The target is an SRPBCC family protein from Streptomyces.

Target sequence: MSSLIQHYKIECSPEKIWLLLEDGRRYLAAVMGSAPAQISAEWPQTGSTAHHGVTIGPVRSSALTVVRHSLAPRELRMEVRAGSLGTLGLDLDVRPWGDAALVTVQEYPLSPQGLYSFAQSLPLMLLLRGRHRGVLFEAEQSQLTRVQP

Starting binder sequence: DEERIQELLMKLVEAMEDDEEEFEELYQELIRLAKKDPDSEERRYVEKVVKAIYAMRSGEDPEKAFFAFYASFLR

Here is the predicted structure of the unmutated complex.
């Protein structure tokens, strides 16, 4: 099983990271480039869904994200169905690391078997990796701003 | 085969921000594998993806590199 895994040490608590994930409209807008048109009231509980777009420059696609597993404040596993941009798994794991958090973001193709479908999803996976890094760094910056009154 | 190429593609992406020498070696190996079967549409597509990833690494705006790749596919 092939997957793209990134680990980030974020200078804020696991609970603060989880609050970011709980704000599904803001989280998905930042990562997917488009705010959800509809999102479950219980987001991000298991079974939650969000109907949203994926916007990358001039490229737009409609998408459905389904939460496959959620265990606050540690685990969030999602399936992102983005049509012509592919279908991928998106898993986040948040663990304490002293006063900080170790955030693991894992992405993997979920499209039908074959090299074409596998390769199709890679550019989206790379862009989402960069967007997650940005979102997590912004959360860290918010923490630093509080320390500097 | 396909599984080998998939493994190398993931390793290429993993090395993208870390090890320049490993990234370059994986890039060259993937290009060689793609060109071993030049009649294969899948191998030609792999070559395009590998070149897009290379462009994303060399400091080019990742969204611009993605758009260039996607536009070339739509033609």

All structures and effects described here are computed predictions, and none has been measured in a laboratory.

The first round changes valine 13 to phenylalanine in helix 1 of the binder, and the variant is predicted to behave as a poorer binder than the starting design. Val13 rests against the target's Leu4 and Leu126. The ring keeps these partners and adds Met125, but the binder's Met10 loses contact with target Ser3, and its Glu17 loses a salt bridge to Arg133. The larger side chain probably displaces its neighbors. The starting sequence remains the working design.

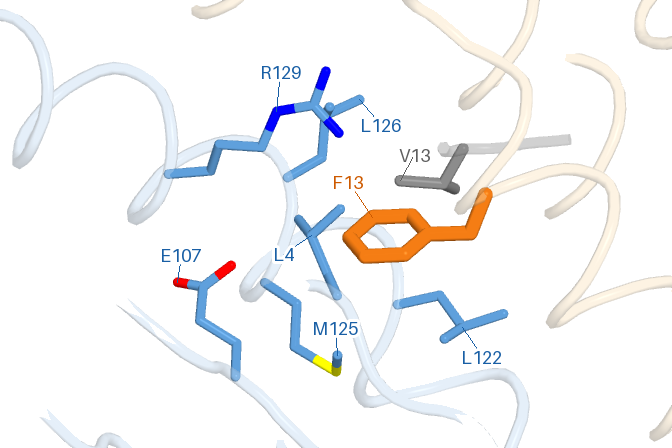
Valine 13 to phenylalanine near target Leu4, Met125 and Leu126, with the old side chain in gray, the new one in orange and target residues in blue. These views use one predicted model apiece and draw its polar contacts as dashes; some don't hold up in repeat predictions, and the text doesn't count them.

The second round combines glutamate 42 to aspartate, tyrosine 45 to valine and valine 46 to serine, all in helix 3. Against the working design, this variant loses on predicted affinity. The binder's original Glu42 and Val46 touch target Leu115, while its Tyr45 covers Tyr116, Ala119 and Gln120. Smaller side chains would offer this patch less nonpolar surface, but the variant cannot be placed reliably on the target, and no single substitution can be blamed. All are discarded.

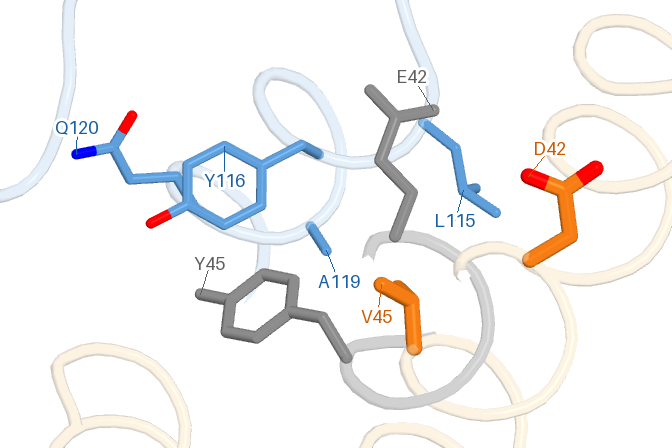
Tyrosine 45 to valine and glutamate 42 to aspartate, with target Leu115, Tyr116, Ala119 and Gln120.

For tyrosine 70 to leucine, in helix 4, the predicted binding outcome relative to the working design is a wash. Both side chains lie against the target's Val59 and Leu85. An aliphatic residue apparently serves this hydrophobic patch about as well as an aromatic one, and Tyr70 is retained.

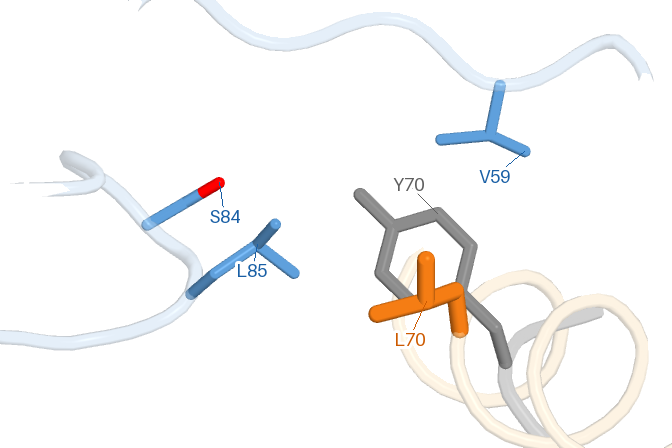
Tyrosine 70 to leucine, with target Val59, Ser84 and Leu85.

The computed binding call for glutamate 17 to lysine, in the loop after helix 1, is essentially no change. Reversing the charge removes a salt bridge to target Arg133, and the lysine forms a hydrogen bond with target Gln6 instead. The binder's Phe66 also reaches Leu85, and its Tyr70 bonds to Ser84. Either the salt bridge contributes little or the new contacts compensate for it. Glu17 stays.

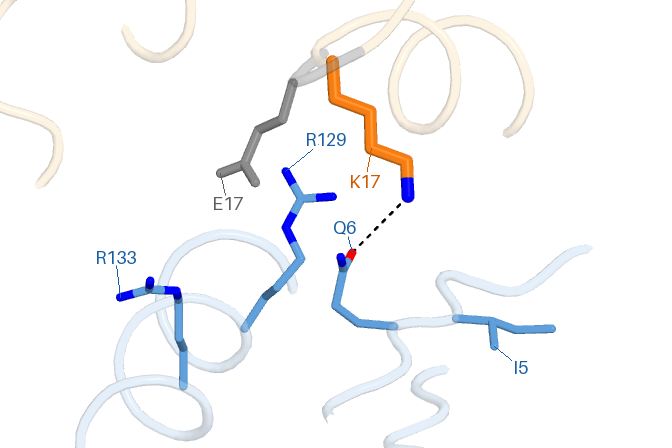
Glutamate 17 to lysine, with target Gln6, Arg129 and Arg133.

The variant with valine 46 to methionine is predicted to bind about as well as the working design. This helix 3 position touches target Leu115 before and after the change, so the longer hydrophobic chain finds no additional partner. The substitution is not adopted.

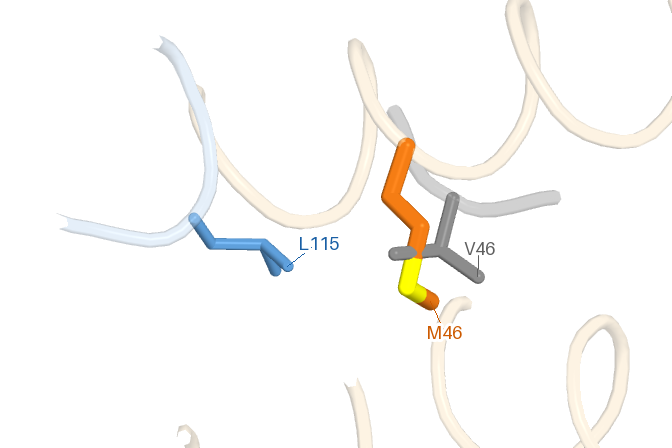
Valine 46 to methionine, beside target Leu115.

The next round brings together isoleucine 5 to arginine, glutamate 42 to leucine and glutamate 63 to methionine. This variant loses heavily to the working design on predicted affinity. The binder's Ile5 and Glu42, from helices 1 and 3, originally flank target Leu115, and its Glu63 in helix 4 pairs with Arg131. Placing a charge beside the leucine and removing the arginine's acidic partner could both be costly. However, no dependable bound arrangement emerges, and the effects cannot be separated. The set is dropped.

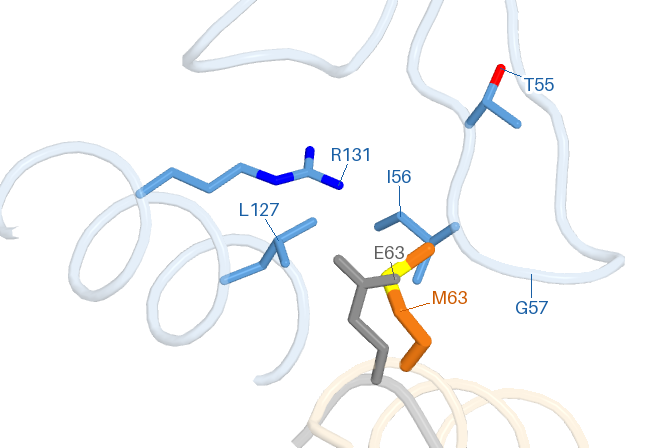
Glutamate 63 to methionine, with target Ile56, Leu127 and Arg131.

With the working design as the point of comparison, the predicted outcome for glutamate 14 to asparagine, in helix 1, is a gain in binding. The glutamate only grazes target Ser3. The asparagine forms hydrogen bonds to the backbone of Ser3 and Ile5 and lies against Leu4, where the target's first strand begins. A short, neutral amide can both donate and accept hydrogen bonds, which plausibly suits this exposed backbone better than a longer carboxylate does. Asn14 enters the working design.

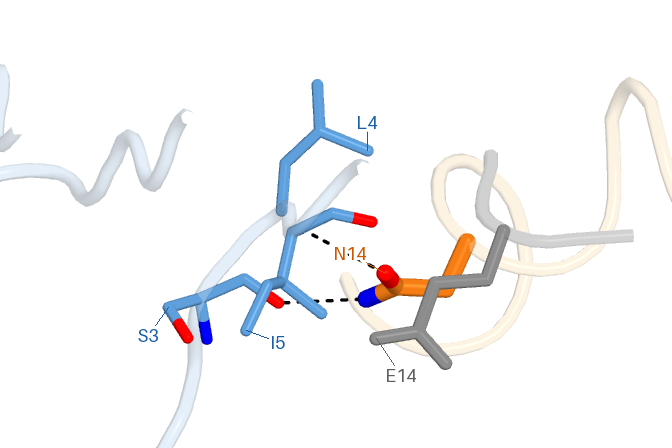
Glutamate 14 to asparagine, with target Ser3, Leu4 and Ile5.

For glutamate 63 to aspartate, the computed binding call is a loss. In the working design, this helix 4 glutamate forms a salt bridge with target Arg131 and also leans on Ile56 and Leu127. Aspartate, one methylene shorter, keeps only the salt bridge. Other helix 4 residues gain contacts, but in helix 3 Tyr45 separates from target Ala119 and Gln120, and Val49 from Ala119. Side-chain length thus appears to matter along with charge, and Glu63 is kept.

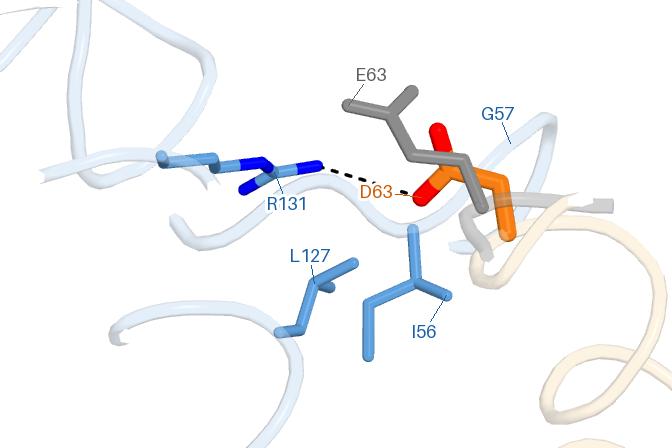
Glutamate 63 to aspartate, with target Ile56, Leu127 and Arg131.

A variant carrying glutamate 17 to arginine, glutamate 41 to arginine and phenylalanine 67 to histidine is predicted to behave as a compromised binder. At binder position 17, salt bridges to target Arg129 and Arg133 give way to a positive charge close to Arg129. Position 41, in helix 3, loses its hydrogen bonding to target Tyr116. In helix 4, the more polar histidine touches Ile56 and Gly57 of the target, whereas the phenylalanine covers Pro58 and Val59. Any of these changes might contribute, and none is carried forward.

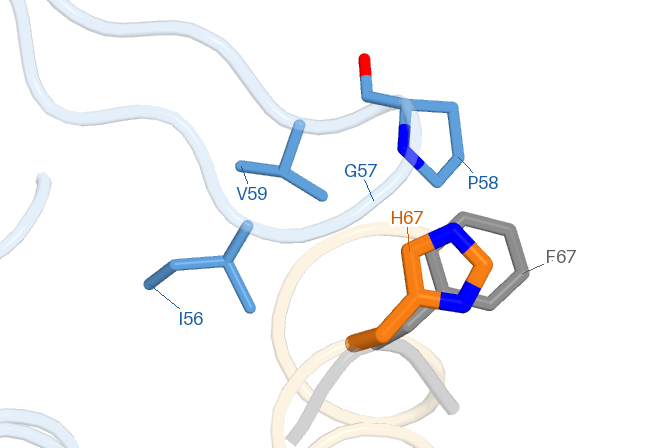
Phenylalanine 67 to histidine, with target Ile56, Gly57, Pro58 and Val59.

The following round introduces valine 13 to lysine, glutamate 17 to tyrosine and methionine 56 to arginine. Against the working design, the variant loses by a wide margin on predicted affinity. The binder's Lys13 gains a salt bridge to target Glu107, but it sits among hydrophobic Leu122, Met125 and Leu126 and near the like charge of Arg129. Tyr17 merely brushes Arg129 and cannot replace the glutamate's salt bridges. In helix 3, Arg56 gives up the methionine's contacts with target Pro123, Leu126 and Leu127. Bringing charges to a largely nonpolar surface is a plausible cause, although the substitutions are not tested individually. The working design is unchanged.

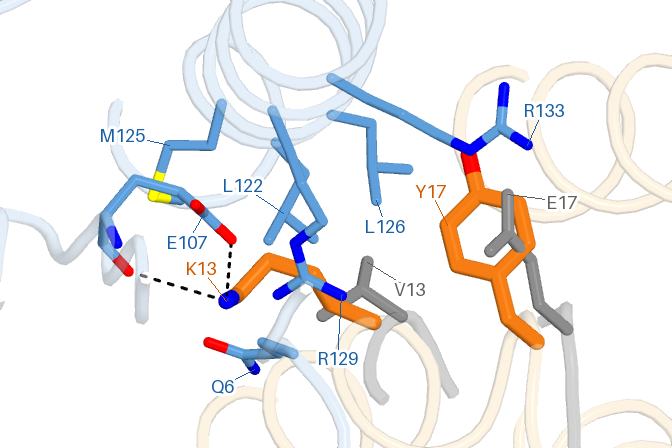
Valine 13 to lysine and glutamate 17 to tyrosine, with target Glu107, Leu126, Arg129 and Arg133.

The modelled binding outcome for phenylalanine 66 to valine, in helix 4, is a gain over the working design. Valine retains the ring's contacts with target Ile56, Pro123 and Leu127 while giving up Leu85 and Leu124. The binder's Tyr70 now reaches Ile56 and Pro123, and its Val49 reaches Leu122, although Met56 and Asn14 lose some contacts. The smaller hydrophobic residue may allow its neighbors to settle more closely on the target. Val66 is carried forward.

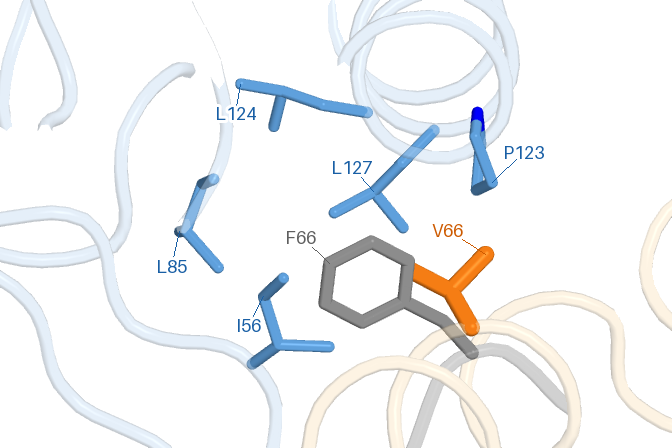
Phenylalanine 66 to valine, with target Ile56, Leu85, Pro123, Leu124 and Leu127.

For glutamine 6 to glutamate, valine 13 to alanine and proline 38 to lysine together, the predicted binding call is a gain. In helix 1, Glu6 keeps the glutamine's contact with target Phe118 and adds both packing and a backbone hydrogen bond at Leu115. Ala13 trades contact with Leu126 for a hydrogen bond from its own backbone to target Arg129. Loop position 38 has no consistent partner in either form. The binder's Asn14 also recovers a bond to the backbone of target Ile5, lost in the preceding round. Helix 1 may be better seated, but the credit cannot be divided, and all three substitutions join the working design.

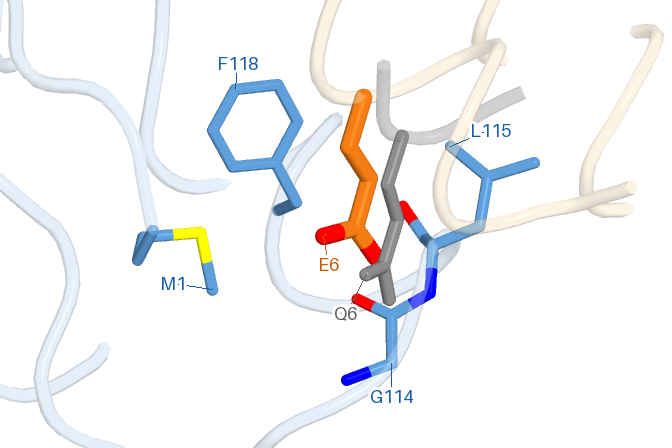
Glutamine 6 to glutamate, with target Gly114, Leu115 and Phe118.

The variant with phenylalanine 67 to leucine is predicted to bind more weakly than the working design. From helix 4, the ring lies across the target's Ile56, Gly57 and Pro58, whereas leucine misses Gly57. A broad, nonpolar aromatic face probably suits this glycine and proline loop, which is compatible with the earlier decline of the combination containing histidine. Phe67 remains.

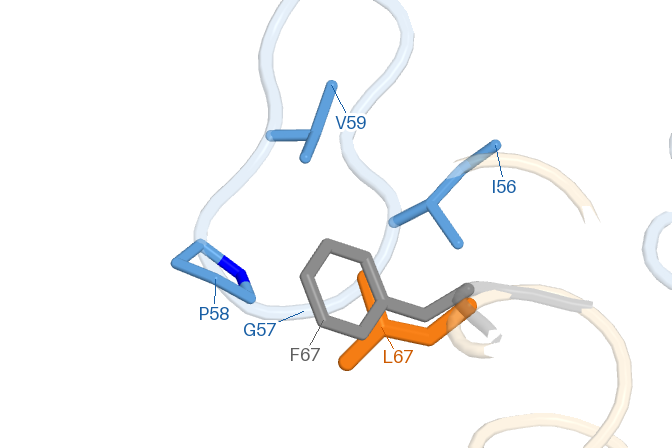
Phenylalanine 67 to leucine, with target Ile56, Gly57 and Pro58.

Glutamate 63 to aspartate is next tried in the updated working design, against which it loses on predicted affinity. The salt bridge to target Arg131 persists, and the aspartate gains a hydrogen bond to the backbone of Gly57. It no longer touches Leu127, however, and the binder's Phe67 slips off Gly57. Contact with Leu127 disappears in both aspartate variants, suggesting that the longer glutamate supplies useful packing. The substitution is set aside.

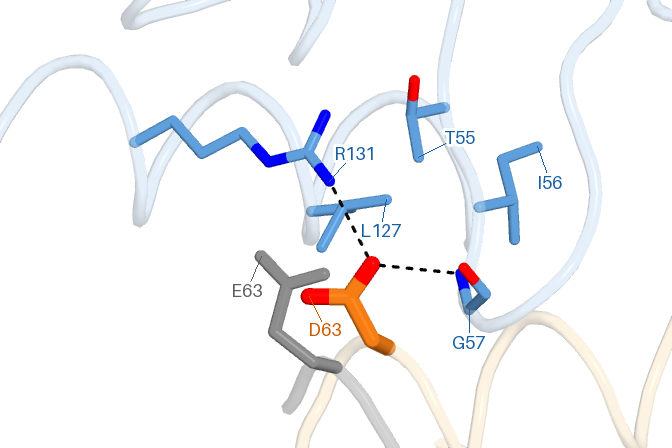
Glutamate 63 to aspartate, with target Gly57, Leu127 and Arg131.

For alanine 52 to leucine, in helix 3, the predicted binding outcome relative to the working design is even. The alanine has no regular contact with the target. Leucine reaches target Pro123, but the binder's Val49 loses that same partner, so one hydrophobic contact seems simply to replace another. Ala52 is kept.

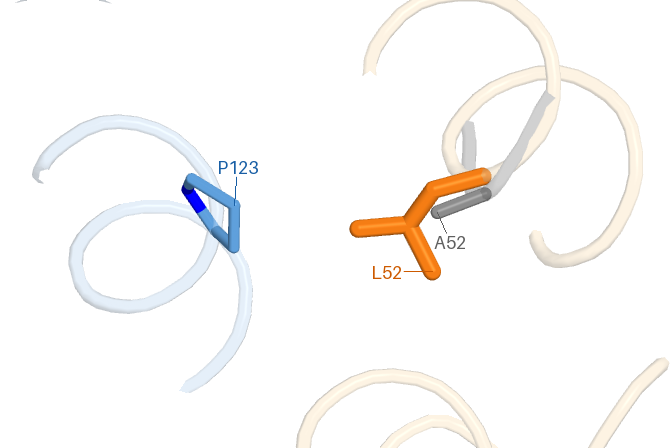
Alanine 52 to leucine, beside target Pro123.

The computed binding call for leucine 74 to tyrosine is no appreciable change. Near the end of helix 4, the leucine makes no lasting contact with the target, and the tyrosine only skims its Ser84 and Leu85. The position appears too peripheral for a larger ring to help, and the working design keeps Leu74.

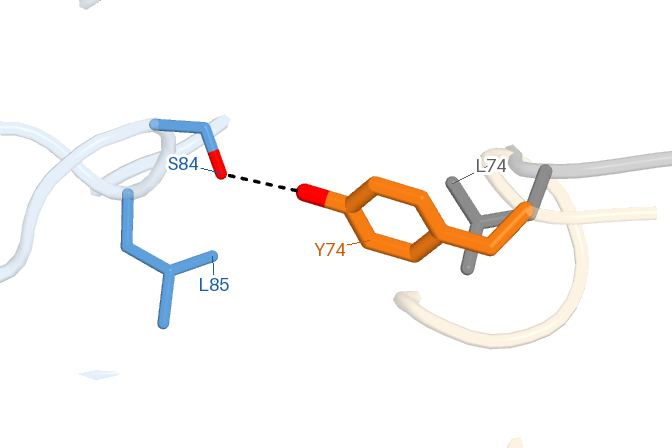
Leucine 74 to tyrosine, with target Ser84 and Leu85.

The variant with glutamate 42 to valine behaves, in prediction, as a binder equivalent to the working design. The helix 3 glutamate lies against target Leu115 and Tyr116, while valine touches only Leu115. Neither the negative charge nor this contact with Tyr116 seems essential. Glu42 nevertheless stays, as the exchange offers no advantage.

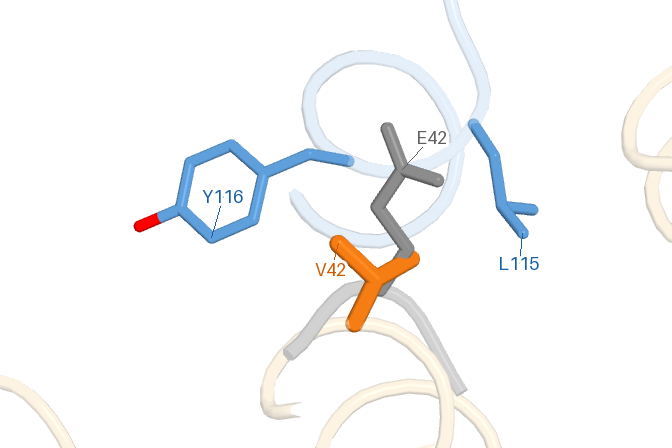
Glutamate 42 to valine, with target Leu115 and Tyr116.

The variant with methionine 10 to isoleucine loses to the working design on predicted affinity. From helix 1, methionine spans the target's Ser2, Ser3, Leu4 and Phe118, of which isoleucine keeps only Phe118. The binder's Asn14 also loses its contact with Leu4 and its hydrogen bonds to Ser3 and Ile5. A long, flexible side chain probably holds the target's N-terminal segment against the binder better than a shorter, β-branched one. Met10 is retained.

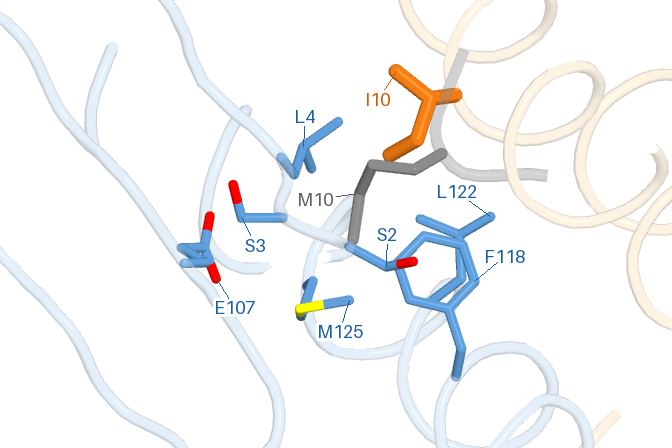
Methionine 10 to isoleucine, with target Ser2, Ser3, Leu4 and Phe118.

For methionine 10 to threonine, glutamate 42 to valine and valine 46 to isoleucine combined, the predicted binding outcome against the working design is a loss. The binder's Thr10 makes only glancing contact with target Ser2, Ser3 and Phe118, while Val42 and Ile46 both still touch Leu115. Val42 alone is neutral, and position 46 tolerates methionine in an earlier round. Suspicion therefore falls on the short, β-branched threonine, although this round does not isolate it. The combination is not adopted.

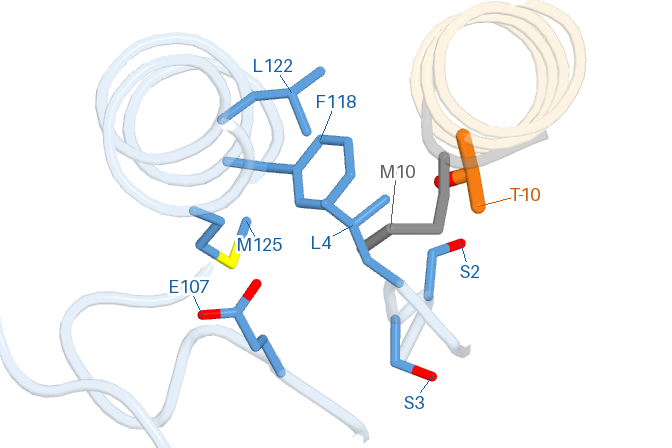
Methionine 10 to threonine, with target Ser2, Ser3, Leu4 and Phe118.

The best design overall carries glutamine 6 to glutamate, valine 13 to alanine, glutamate 14 to asparagine, proline 38 to lysine and phenylalanine 66 to valine. It is predicted to bind far better than the starting design, and its interface is modelled with confidence.

Final binder sequence: DEERIEELLMKLANAMEDDEEEFEELYQELIRLAKKDKDSEERRYVEKVVKAIYAMRSGEDPEKAVFAFYASFLR

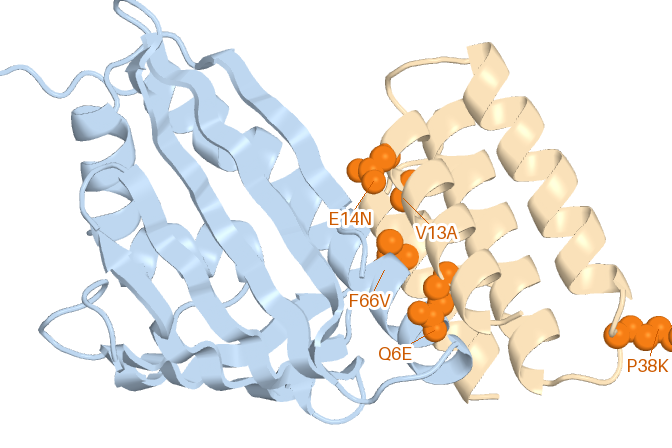
The complete final complex, with the target in pale blue, the binder in pale orange and the side chains that differ from the start as orange spheres.

The predictions favor a binder that covers the target's largely hydrophobic helical surface from Leu115 to Leu127. The binder's Ile5, Leu9 and Val46 meet Leu115 or Phe118, its Tyr45 meets Tyr116, and its Val49, Ile53, Met56 and Phe69 continue the nonpolar packing over Ala119, Pro123 and Leu126. Toward the target's N terminus, helix 1 does best with a long, flexible methionine at position 10 and a backbone-binding asparagine at 14. Glu6 and a small residue at 13 accompany these, supported only as part of a combined change. In helix 4, the predictions favor a compact hydrophobic residue at 66, phenylalanine at 67 over the target's Ile56 to Pro58, and a glutamate at 63 long enough to touch Leu127 while pairing with Arg131.

Binder positions 17, 42, 46, 52, 70 and 74 each tolerate the single substitution tried there, without a predicted benefit. The predictions argue against bulk at 13, β-branched replacements at 10, and shorter side chains at 63 or 67. On the weaker evidence of combined changes, they also discourage shrinking positions 42, 45 and 46 together, or placing positive charges at 5, 13 or 56, where the binder faces the target's hydrophobic helix.